# An antibody against an archaeal uL15/eL18 domain protein

The surface covered by this antibody Fv was a highly charged patch of loops and helices, in which a loop rich in glutamate and glycine lay among lysines and an arginine. It belonged to an archaeal large ribosomal subunit protein containing a uL15/eL18 domain.

Target sequence: MISQTLIKQREKRKTNPALVEIIEFARKKELLELAKRLSGPTRKQTKINVGEIDRLKEKNILVIGKVLGEGEIEHKINISALSFSKQAKEKLKKAGCEIRTIKEEIEKNHKLEGVKII

Starting antibody: VH: QVHLVQSGSELKKPGASVKVSCKASGYTFTDYRMKWVRQAPGQGLEWMGWINAGIGATAYAQGFTGRFVFSLDTSVDTAFLEISSLKTEDTGIYYCATRLPVEPESDDDIVDEVPVWGRGTLVTVSS VL: QSVLTQPPSASGTPGQSVNISCSGSSSNIGKESVYWYQQLPGTAPKLLIYRNNERPSGVPDRFSGSKSDTSASLAISGLRSEDEADYYCATYDNSTDLSLFGGGTKLTVL

Predicted starting complex, target first:
């Protein structure tokens, strides 16, 4: 069982209000595993380049962390993340990708069905 | 089976235009870039740039930002290269190419990339 | 505009080994996979090496690729007369979001 109290305590130590809002939103939507992972140490958050994402099998990706702009992304995917570098946004748009915040992704797909979380 | 089928040879005079086609089959055309390559006689291969077949976004290498235009007809999964105001130095073979991931046998996060090339279209510009 | 530098020619005798170098930068070879193509006269380029050192089916193991820092190398051991061709390295460049070829190396088998 995932503790809402632990997640709330972790939230209090976060200094980024946008991150806190996303953690709260995930908790309210009963996505407790996602909320737990979002509430974890910032140094453990994913940093992944678009070229690495392009080589994944999955077409729907949620990144608990930042998407960076190195590498070629040629094919269209749906992607959400905590943040995107400027270069990542530019390349993703040129590939026809749908870019969302994590909050927007949860709003469109309440149970994150078919979404690879990395 | 992925195929890129290019249109036949062209013989043109300076000042004319040419439109080379590249018809794709065996994959989802609109999900990938189509890339174009030029090879002048006795010269090396040059990447000219690419077009994203889904949204029409383009990038042109330096030297190809003027008379060279990439376009699409997604209703027939076809990419085009148009060269206007032809010069004799435009003589060469023009290839279309794409690079597609191959799904691995395991749940490996990294897939192999397989280039696929058309056979090329010879464009001869001669007065 | 060639950002990948190859020697314009190379030569060897049958049975020898040759290496063909490809020099690039941190925005391309330093971060991206290198591909090698063989082009026989009058034909389209044929893939020899992908992902720096992988061979497609049907390419003999006497062709091998390697990469270190911002340079790559194609090695051909047990050289044969049919290896006489043009060889191109290729990669992706992050700074331009474009693919690149080297200038090509004409291999002569003496």
């Amino acid at each position: 069982m995932i503790s809402q109290t632990l997640i709330k305590q972790r939230e209090k130590r976060k200094t980024n209000p946008a991150l806190v809002e996303i953690i709260e939103f995930a908790r309210k939507k009963e996505l407790l595993e996602l909320a737990k992972r979002l509430s974890g140490p910032t140094r453990k958050q994913t940093k992944i380049n678009v070229g690495e994402i392009d080589r994944l099998k999955e077409k729907n990706i949620l990144v608990i962390g930042k998407v960076l702009g190195e590498g070629e992304i040629e094919h269209k995917i749906n992607i959400s993340a905590l943040s995107f570098s400027k270069q990542a946004k530019e390349k993703l748009k040129k590939a026809g990708c749908e870019i969302r915040t994590i909050k927007e992704e949860i709003e469109k797909n309440h149970k994150l069905e078919g979404v690879k979380i990395i | 089976q992925v195929h890129l089928v290019q249109s036949g040879s062209e013989l043109k005079k300076p000042g004319a235009s040419v439109k080379v086609s590249c018809k794709a089959s065996g994959y989802t055309f609109t999900d990938y870039r189509m890339k174009w390559v030029r090879q002048a006689p006795g010269q090396g291969l040059e990447w000219m740039g690419w077009i994203n077949a889904g949204i029409g976004a383009t990038a042109y290498a330096q030297g190809f930002t003027g008379r060279f235009v990439f376009s699409l007809d997604t209703s027939v999964d076809t990419a085009f290269l148009e060269i206007s105001s032809l010069k004799t130095e435009d003589t060469g073979i023009y290839y279309c190419a794409t690079r597609l991931p191959v799904e691995p046998e395991s749940d490996d996060d990294i897939v192999d990339e397989v280039p696929v090339w058309g056979r090329g279209t010879l464009v001869t510009v001669s007065s | 505009q060639s950002v990948l530098t190859q020697p314009p020619s190379a030569s060897g005798t049958p049975g020898q080994s040759v290496n063909i170098s490809c020099s690039g930068s941190s925005s391309n070879i330093g971060k991206e996979s290198v591909y090698w193509y063989q082009q026989l006269p009058g034909t389209a380029p044929k893939l020899l090496i992908y992902r720096n050192n992988e061979r497609p089916s049907g390419v003999p193991d006497r062709f091998s690729g390697s990469k270190s820092d911002t340079s790559a190398s194609l090695a051909i051991s047990g050289l044969r007369s049919e290896d006489e061709a043009d060889y191109y390295c290729a990669t992706y460049d992050n700074s331009t979001d474009l693919s690149l070829f080297g200038g090509g190396t004409k291999l002569t088998v003496l």

Heavy- and light-chain residues carry the prefixes H: and L:, and target residues have none. Numbering runs sequentially along each chain. Every structure was modelled, and each effect reflects a computed assessment of the interface rather than a measurement.

In the starting model, H:R33, H:K35 and H:R99 faced the target's E72 and E74. The light chain met E70, G71 and K91, CDR-H2 rested against K94, and CDR-H3 reached R55 and K57. Each design was made from the best one so far, the incumbent, and compared with it.

## H:D31N and L:Y92H

Combining H:D31N in CDR-H1 with L:Y92H in CDR-L3 had a strongly negative predicted effect. The aspartate had formed a salt bridge with K59, while the tyrosine had covered G71 and E72 and hydrogen-bonded to K91. No reliable binding arrangement emerged. Either the lost charge or the shorter ring could have been responsible, and the starting antibody remained the incumbent.

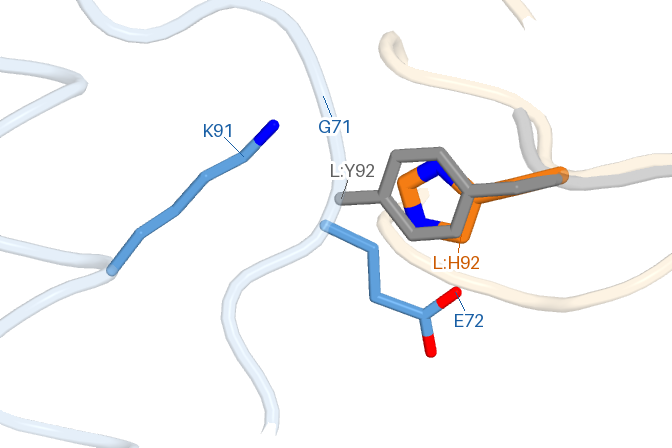
L:Y92H beside G71, E72 and K91, with the old side chain gray, the new one orange and target residues blue. Dashes in these pictures mark polar contacts in a single prediction; only those that persist from model to model count as bonds in the text.

## H:I110L and L:S99W

The design carrying H:I110L in CDR-H3 and L:S99W in CDR-L3 was predicted to bind more tightly. Isoleucine had only grazed R55, whereas leucine packed against it. Serine had scarcely reached E72, whereas tryptophan lay against it and formed a hydrogen bond. An indole suits glutamate because it offers both a broad face and an NH donor. Neither mutation could be credited alone, and both were carried forward.

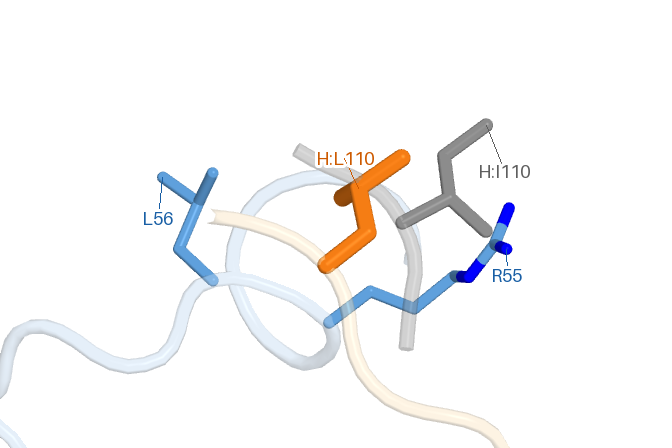
H:I110L with target residues R55 and L56.

## L:W99D

Replacing the new tryptophan through L:W99D was predicted to be severely damaging. The ring and hydrogen-bond donor that had engaged E72 were gone, and the complex could not be modelled with confidence. Aspartate probably compounded that loss by bringing a negative charge toward the glutamate. Tryptophan stayed.

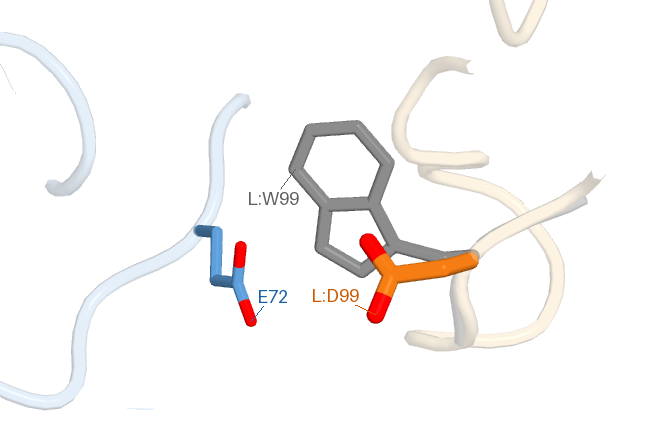
L:W99D with target residue E72.

## H:D31N and L:D97I

H:D31N, this time paired with L:D97I in CDR-L3, was strongly disfavored by the calculation. In the incumbent, H:D31 had formed a salt bridge with K59, and L:D97 with K94. The variant had no dependable placement and was dropped. Removing the acidic partners of these lysines was a plausible cause, although each mutation's share was unknown.

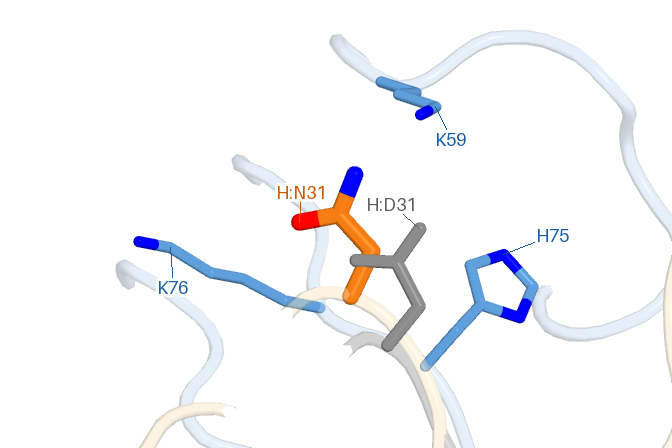
H:D31N with target residues K59, H75 and K76.

## H:R33Q

The single mutation H:R33Q in CDR-H1 was expected to reduce affinity sharply. Arginine had formed a salt bridge with E72 and engaged E74 through packing and a backbone hydrogen bond. Glutamine may have fitted this loop poorly, but without a trustworthy model of the complex, the effects of charge and shape could not be separated. The incumbent stood.

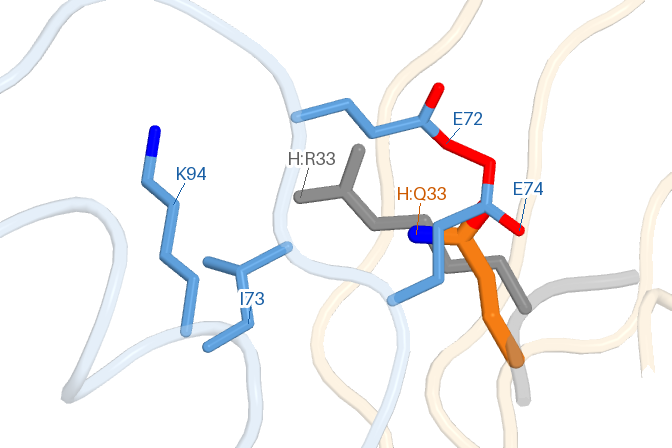
H:R33Q with target residues E72, I73, E74 and K94.

## H:R33F and L:Y92T

With H:R33F and L:Y92T, the antibody was predicted to bind far more weakly. A rigid, nonpolar ring replaced the arginine beside E72 and E74, and a short threonine replaced the tyrosine that had reached G71, E72 and K91. No convincing complex formed in the model, perhaps because both chains' hold on the acidic loop was disturbed. Neither mutation was kept.

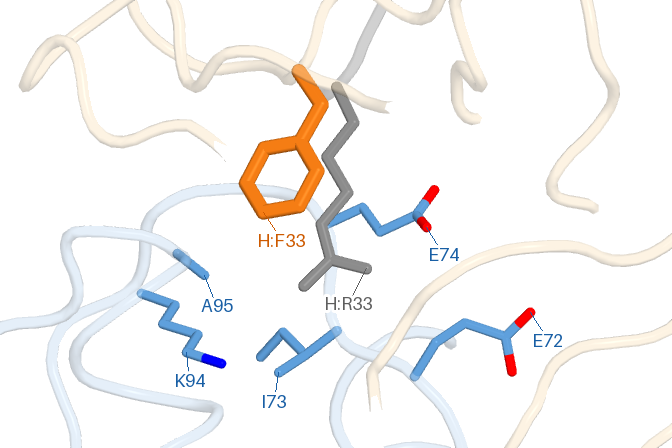
H:R33F with target residues E72, I73, E74, K94 and A95.

## H:S106G

H:S106G in CDR-H3 was predicted to be tolerated, with essentially no change. Serine had merely brushed K57, and glycine made no persistent contact, so this side chain apparently contributed little. A hydrogen bond appeared between H:E113 and the target's H75, but the incumbent was retained.

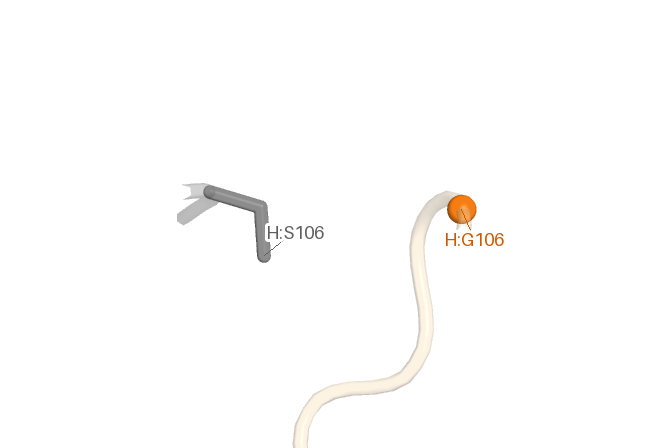
H:S106G, with the old binder laid onto the new pose and no target residue near enough to draw.

## H:E113Y

The calculation favored H:E113Y in CDR-H3. Glutamate had placed its negative charge close to D54. Tyrosine instead packed against D54 and R55 and hydrogen-bonded to the D54 backbone and to the target's H75. The gain probably came from exchanging a repulsion for a neutral side chain capable of both packing and polar contact. This design became the incumbent.

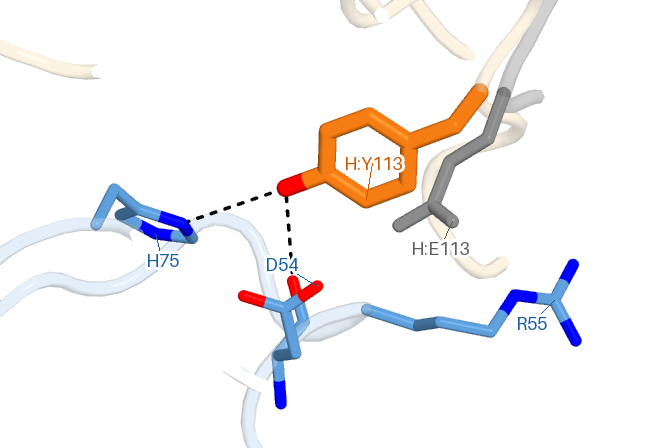
H:E113Y with target residues D54, R55 and H75.

## H:R33E and L:N94L

For H:R33E together with L:N94L in CDR-L3, the predicted effect was large and negative. The first reversed the charge facing E72 and E74. The second removed the amide from a residue that had packed against E70 and hydrogen-bonded with G71, Q87 and K91. Repulsion, lost hydrogen bonds or both might explain why the antibody could not be placed reliably. The pair was discarded.

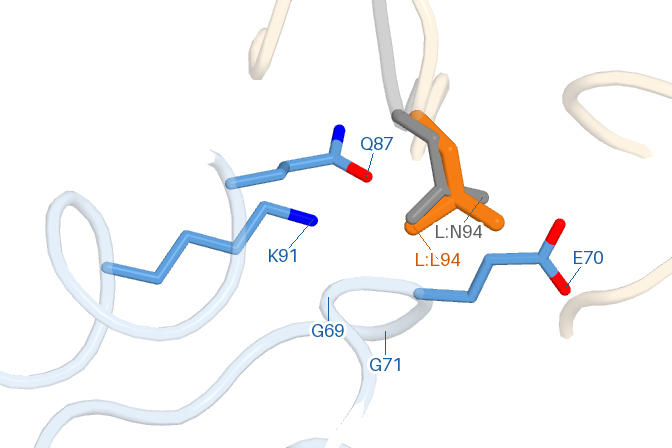
L:N94L laid onto the earlier design's pose, with target residues G69, E70, G71, Q87 and K91.

## H:K35N and H:D107N

H:K35N in CDR-H1 and H:D107N in CDR-H3 were jointly expected to reduce affinity. The lysine had formed salt bridges with E72 and E74, and the aspartate had held K57 through a salt bridge and a backbone hydrogen bond. Neither asparagine kept a stable contact. H:R99 also lost a salt bridge to D54, while L:R51 came against R55. Lost charge pairing was the likely cost, and the incumbent stayed.

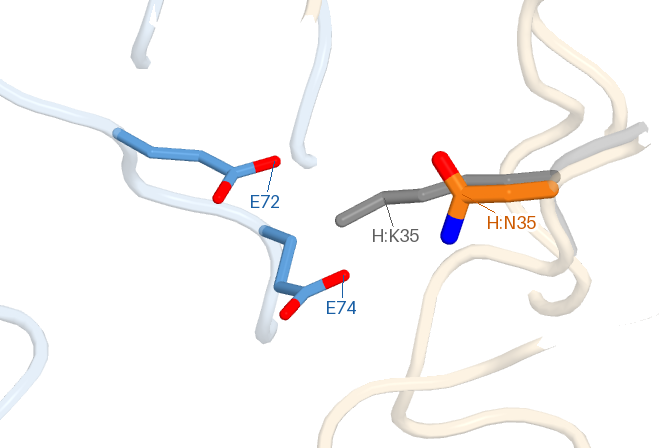
H:K35N with target residues E72 and E74.

## H:L100V

The conservative mutation H:L100V in CDR-H3 was predicted to be advantageous. Neither leucine nor valine touched the target consistently, and neighboring H:R99 lost its salt bridge with E72, so the contacts did not explain the gain. A smaller, beta-branched residue may have altered the loop's shape. Valine was carried forward.

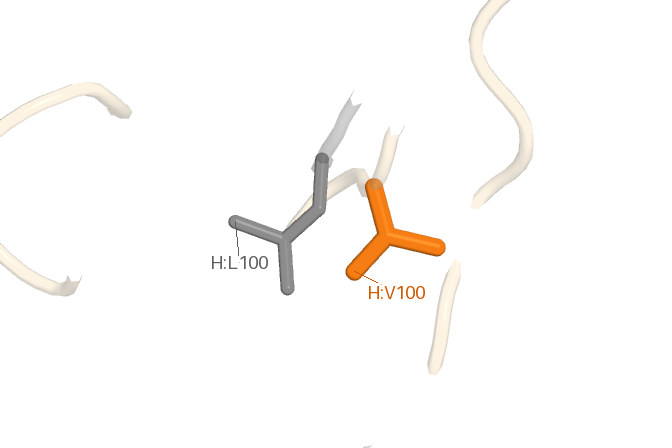
H:L100V, with no target residue near enough to draw.

## H:R99I and H:V111E

Introducing H:R99I and H:V111E into CDR-H3 was predicted to be highly damaging. Arginine had paired with D54 and E74, which isoleucine could not do. Valine had packed against R55 and K57 while its backbone hydrogen-bonded to R55. A glutamate might seem suited to those basic neighbors, but no credible complex emerged and its separate effect remained unknown. The design was set aside.

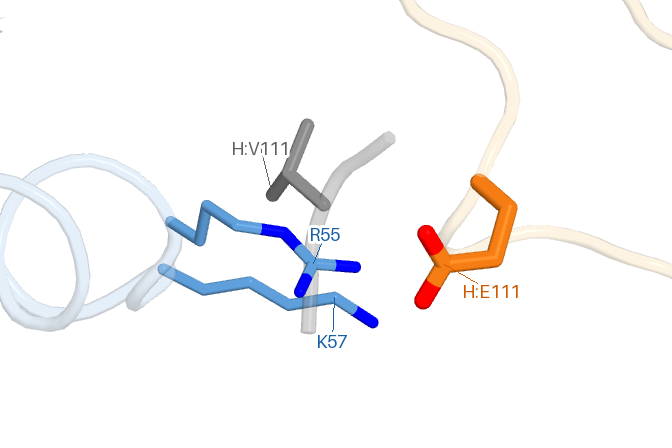
H:V111E laid onto the earlier design's pose, with target residues R55 and K57.

## H:R33M

The H:R33M design was predicted to bind more weakly. Methionine packed against E74, K94 and A95 but lacked arginine's salt bridge to E72 and backbone hydrogen bond to E74. H:K35 also lost its bridge to E72, and H:N52 and H:R99 lost contacts with E74. New contacts from H:D31 to K76 and from H:Y32 to H75 apparently did not compensate, so arginine remained.

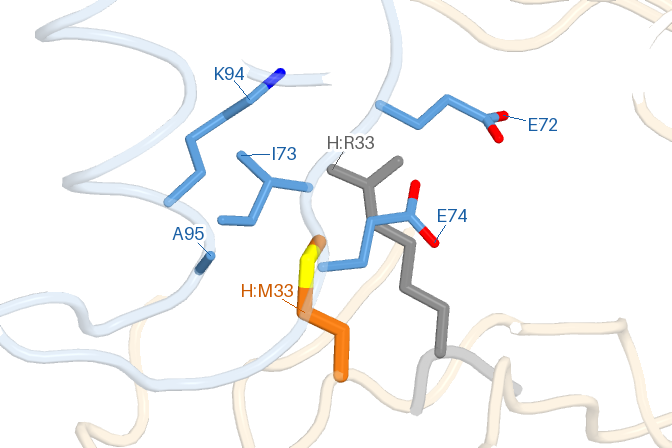
H:R33M with target residues E72, I73, E74, K94 and A95.

## H:R33N

At the same position, H:R33N had a roughly neutral predicted effect. Asparagine preserved the packing and backbone hydrogen bond with E74, although the salt bridges from this position and H:K35 to E72 disappeared. Elsewhere, H:Y32, H:N52 and L:R51 gained packing, while H:Y113 lost contact with R55 and L:E32 with G71.

Positive charge here was therefore apparently dispensable in this incumbent, and the fit against E74 may have mattered more. The longer glutamine might have missed that fit, although it was tried in an earlier background. The incumbent was unchanged.

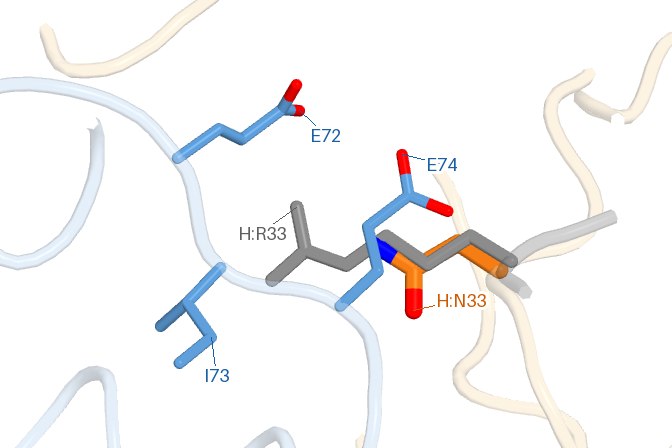
H:R33N with target residues E72, I73 and E74.

## H:N52S and H:D109L

H:N52S in CDR-H2 and H:D109L in CDR-H3 were, as a pair, neither favored nor disfavored by the calculation. Serine gave up asparagine's hydrogen bond to the E74 backbone and only skimmed K94 and A95. Leucine, like the aspartate before it, made glancing contact around R55 and K57. Both positions seemed peripheral, and neither mutation was adopted.

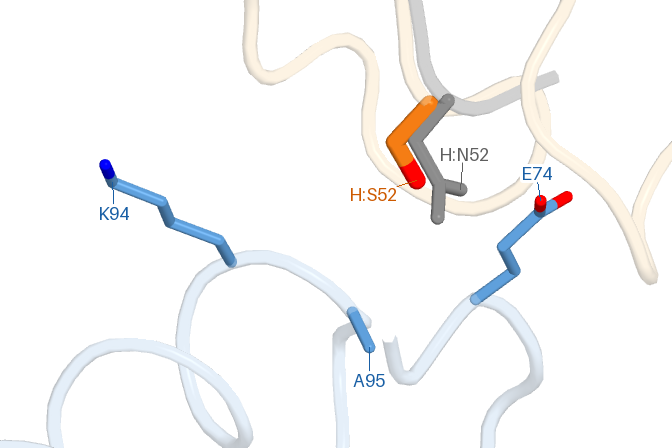
H:N52S with target residues E74, K94 and A95.

## L:Y92S and L:N94H

The CDR-L3 pair L:Y92S and L:N94H was expected to reduce affinity greatly. Histidine still engaged E70, Q87 and K91, though it lost asparagine's hydrogen bond to the G71 backbone. Serine retained only a faint contact with E72 in place of tyrosine's packing and hydrogen bonds. H:R33 shifted its salt bridge from E72 to E74, and H:K35 also lost its bridge to E72. The missing ring was a plausible cause, but was not isolated. The incumbent held.

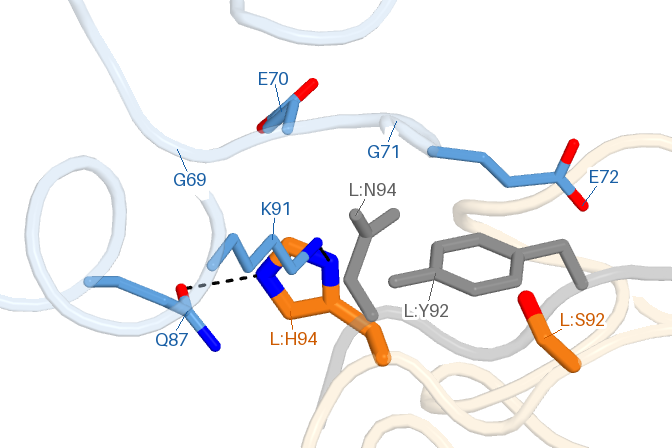
L:Y92S and L:N94H with target residues G69, E70, G71, E72, Q87 and K91.

## H:R99Y

On its own, H:R99Y was heavily disfavored by the calculation. Arginine had formed salt bridges with D54 and E74, whereas tyrosine hardly reached E74. H:R33 and H:N52 also lost their hydrogen bonds with E74, although H:Y32 and H:Y113 gained packing. A long, positive side chain probably helped organize this acidic region in a way the ring could not. Arginine was kept.

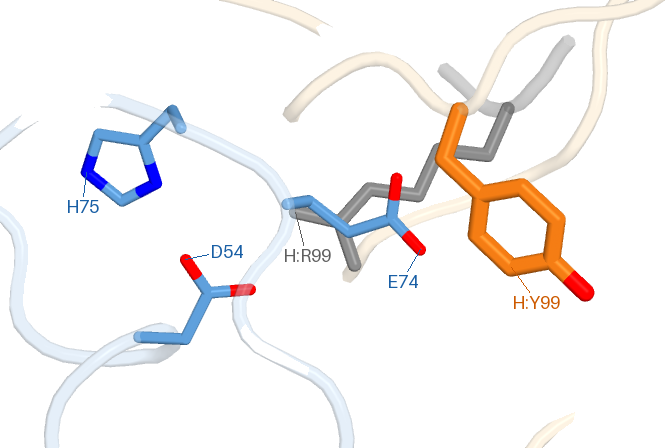
H:R99Y with target residues D54, E74 and H75.

## The final design and what the target wants

The best design carried H:L100V, H:I110L, H:E113Y and L:S99W. Its interface was modelled with confidence, and it was predicted to bind far more tightly than the starting antibody.

Final antibody: VH: QVHLVQSGSELKKPGASVKVSCKASGYTFTDYRMKWVRQAPGQGLEWMGWINAGIGATAYAQGFTGRFVFSLDTSVDTAFLEISSLKTEDTGIYYCATRVPVEPESDDDLVDYVPVWGRGTLVTVSS VL: QSVLTQPPSASGTPGQSVNISCSGSSSNIGKESVYWYQQLPGTAPKLLIYRNNERPSGVPDRFSGSKSDTSASLAISGLRSEDEADYYCATYDNSTDLWLFGGGTKLTVL

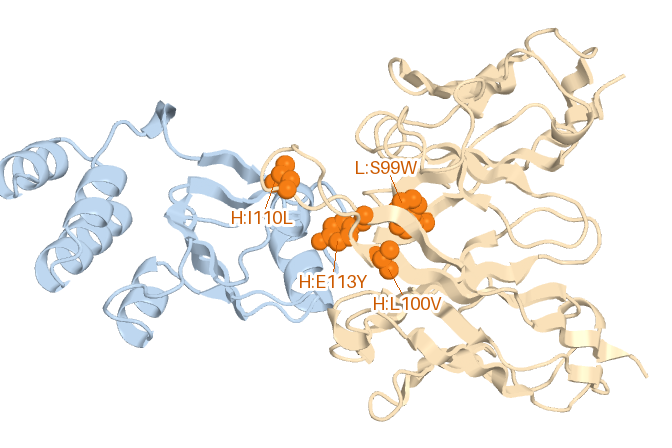
The final complex, with the target pale blue, the binder pale orange and side chains that differ from the start as orange spheres.

The predictions favored positive side chains facing the target's acidic D54, E72 and E74. The clearest case was H:R99, with support for H:K35 from a paired mutation. H:R33 could give way to asparagine, which preserved its contacts with E74, but glutamine and methionine were disfavored.

Around these charges, the models favored aromatic residues that could also hydrogen-bond: H:Y113 at D54 and R55, L:W99 at E72, and L:Y92 at G71 and K91. The amide of L:N94 lay along the same glycine-rich loop, aliphatic H:L110 and H:V111 packed against R55, and acidic H:D31 and L:D97 met K59 and K94. Apart from H:Y113 and L:W99, these residues were tested only in pairs, so their individual importance was less certain. Valine was preferred to leucine at H:100 without any steady contact.

The changes to avoid, according to the predictions, were placing acidic side chains beside D54 or E72, stripping several charged partners at once, and replacing the aromatic cover of G71 and E72 with small residues.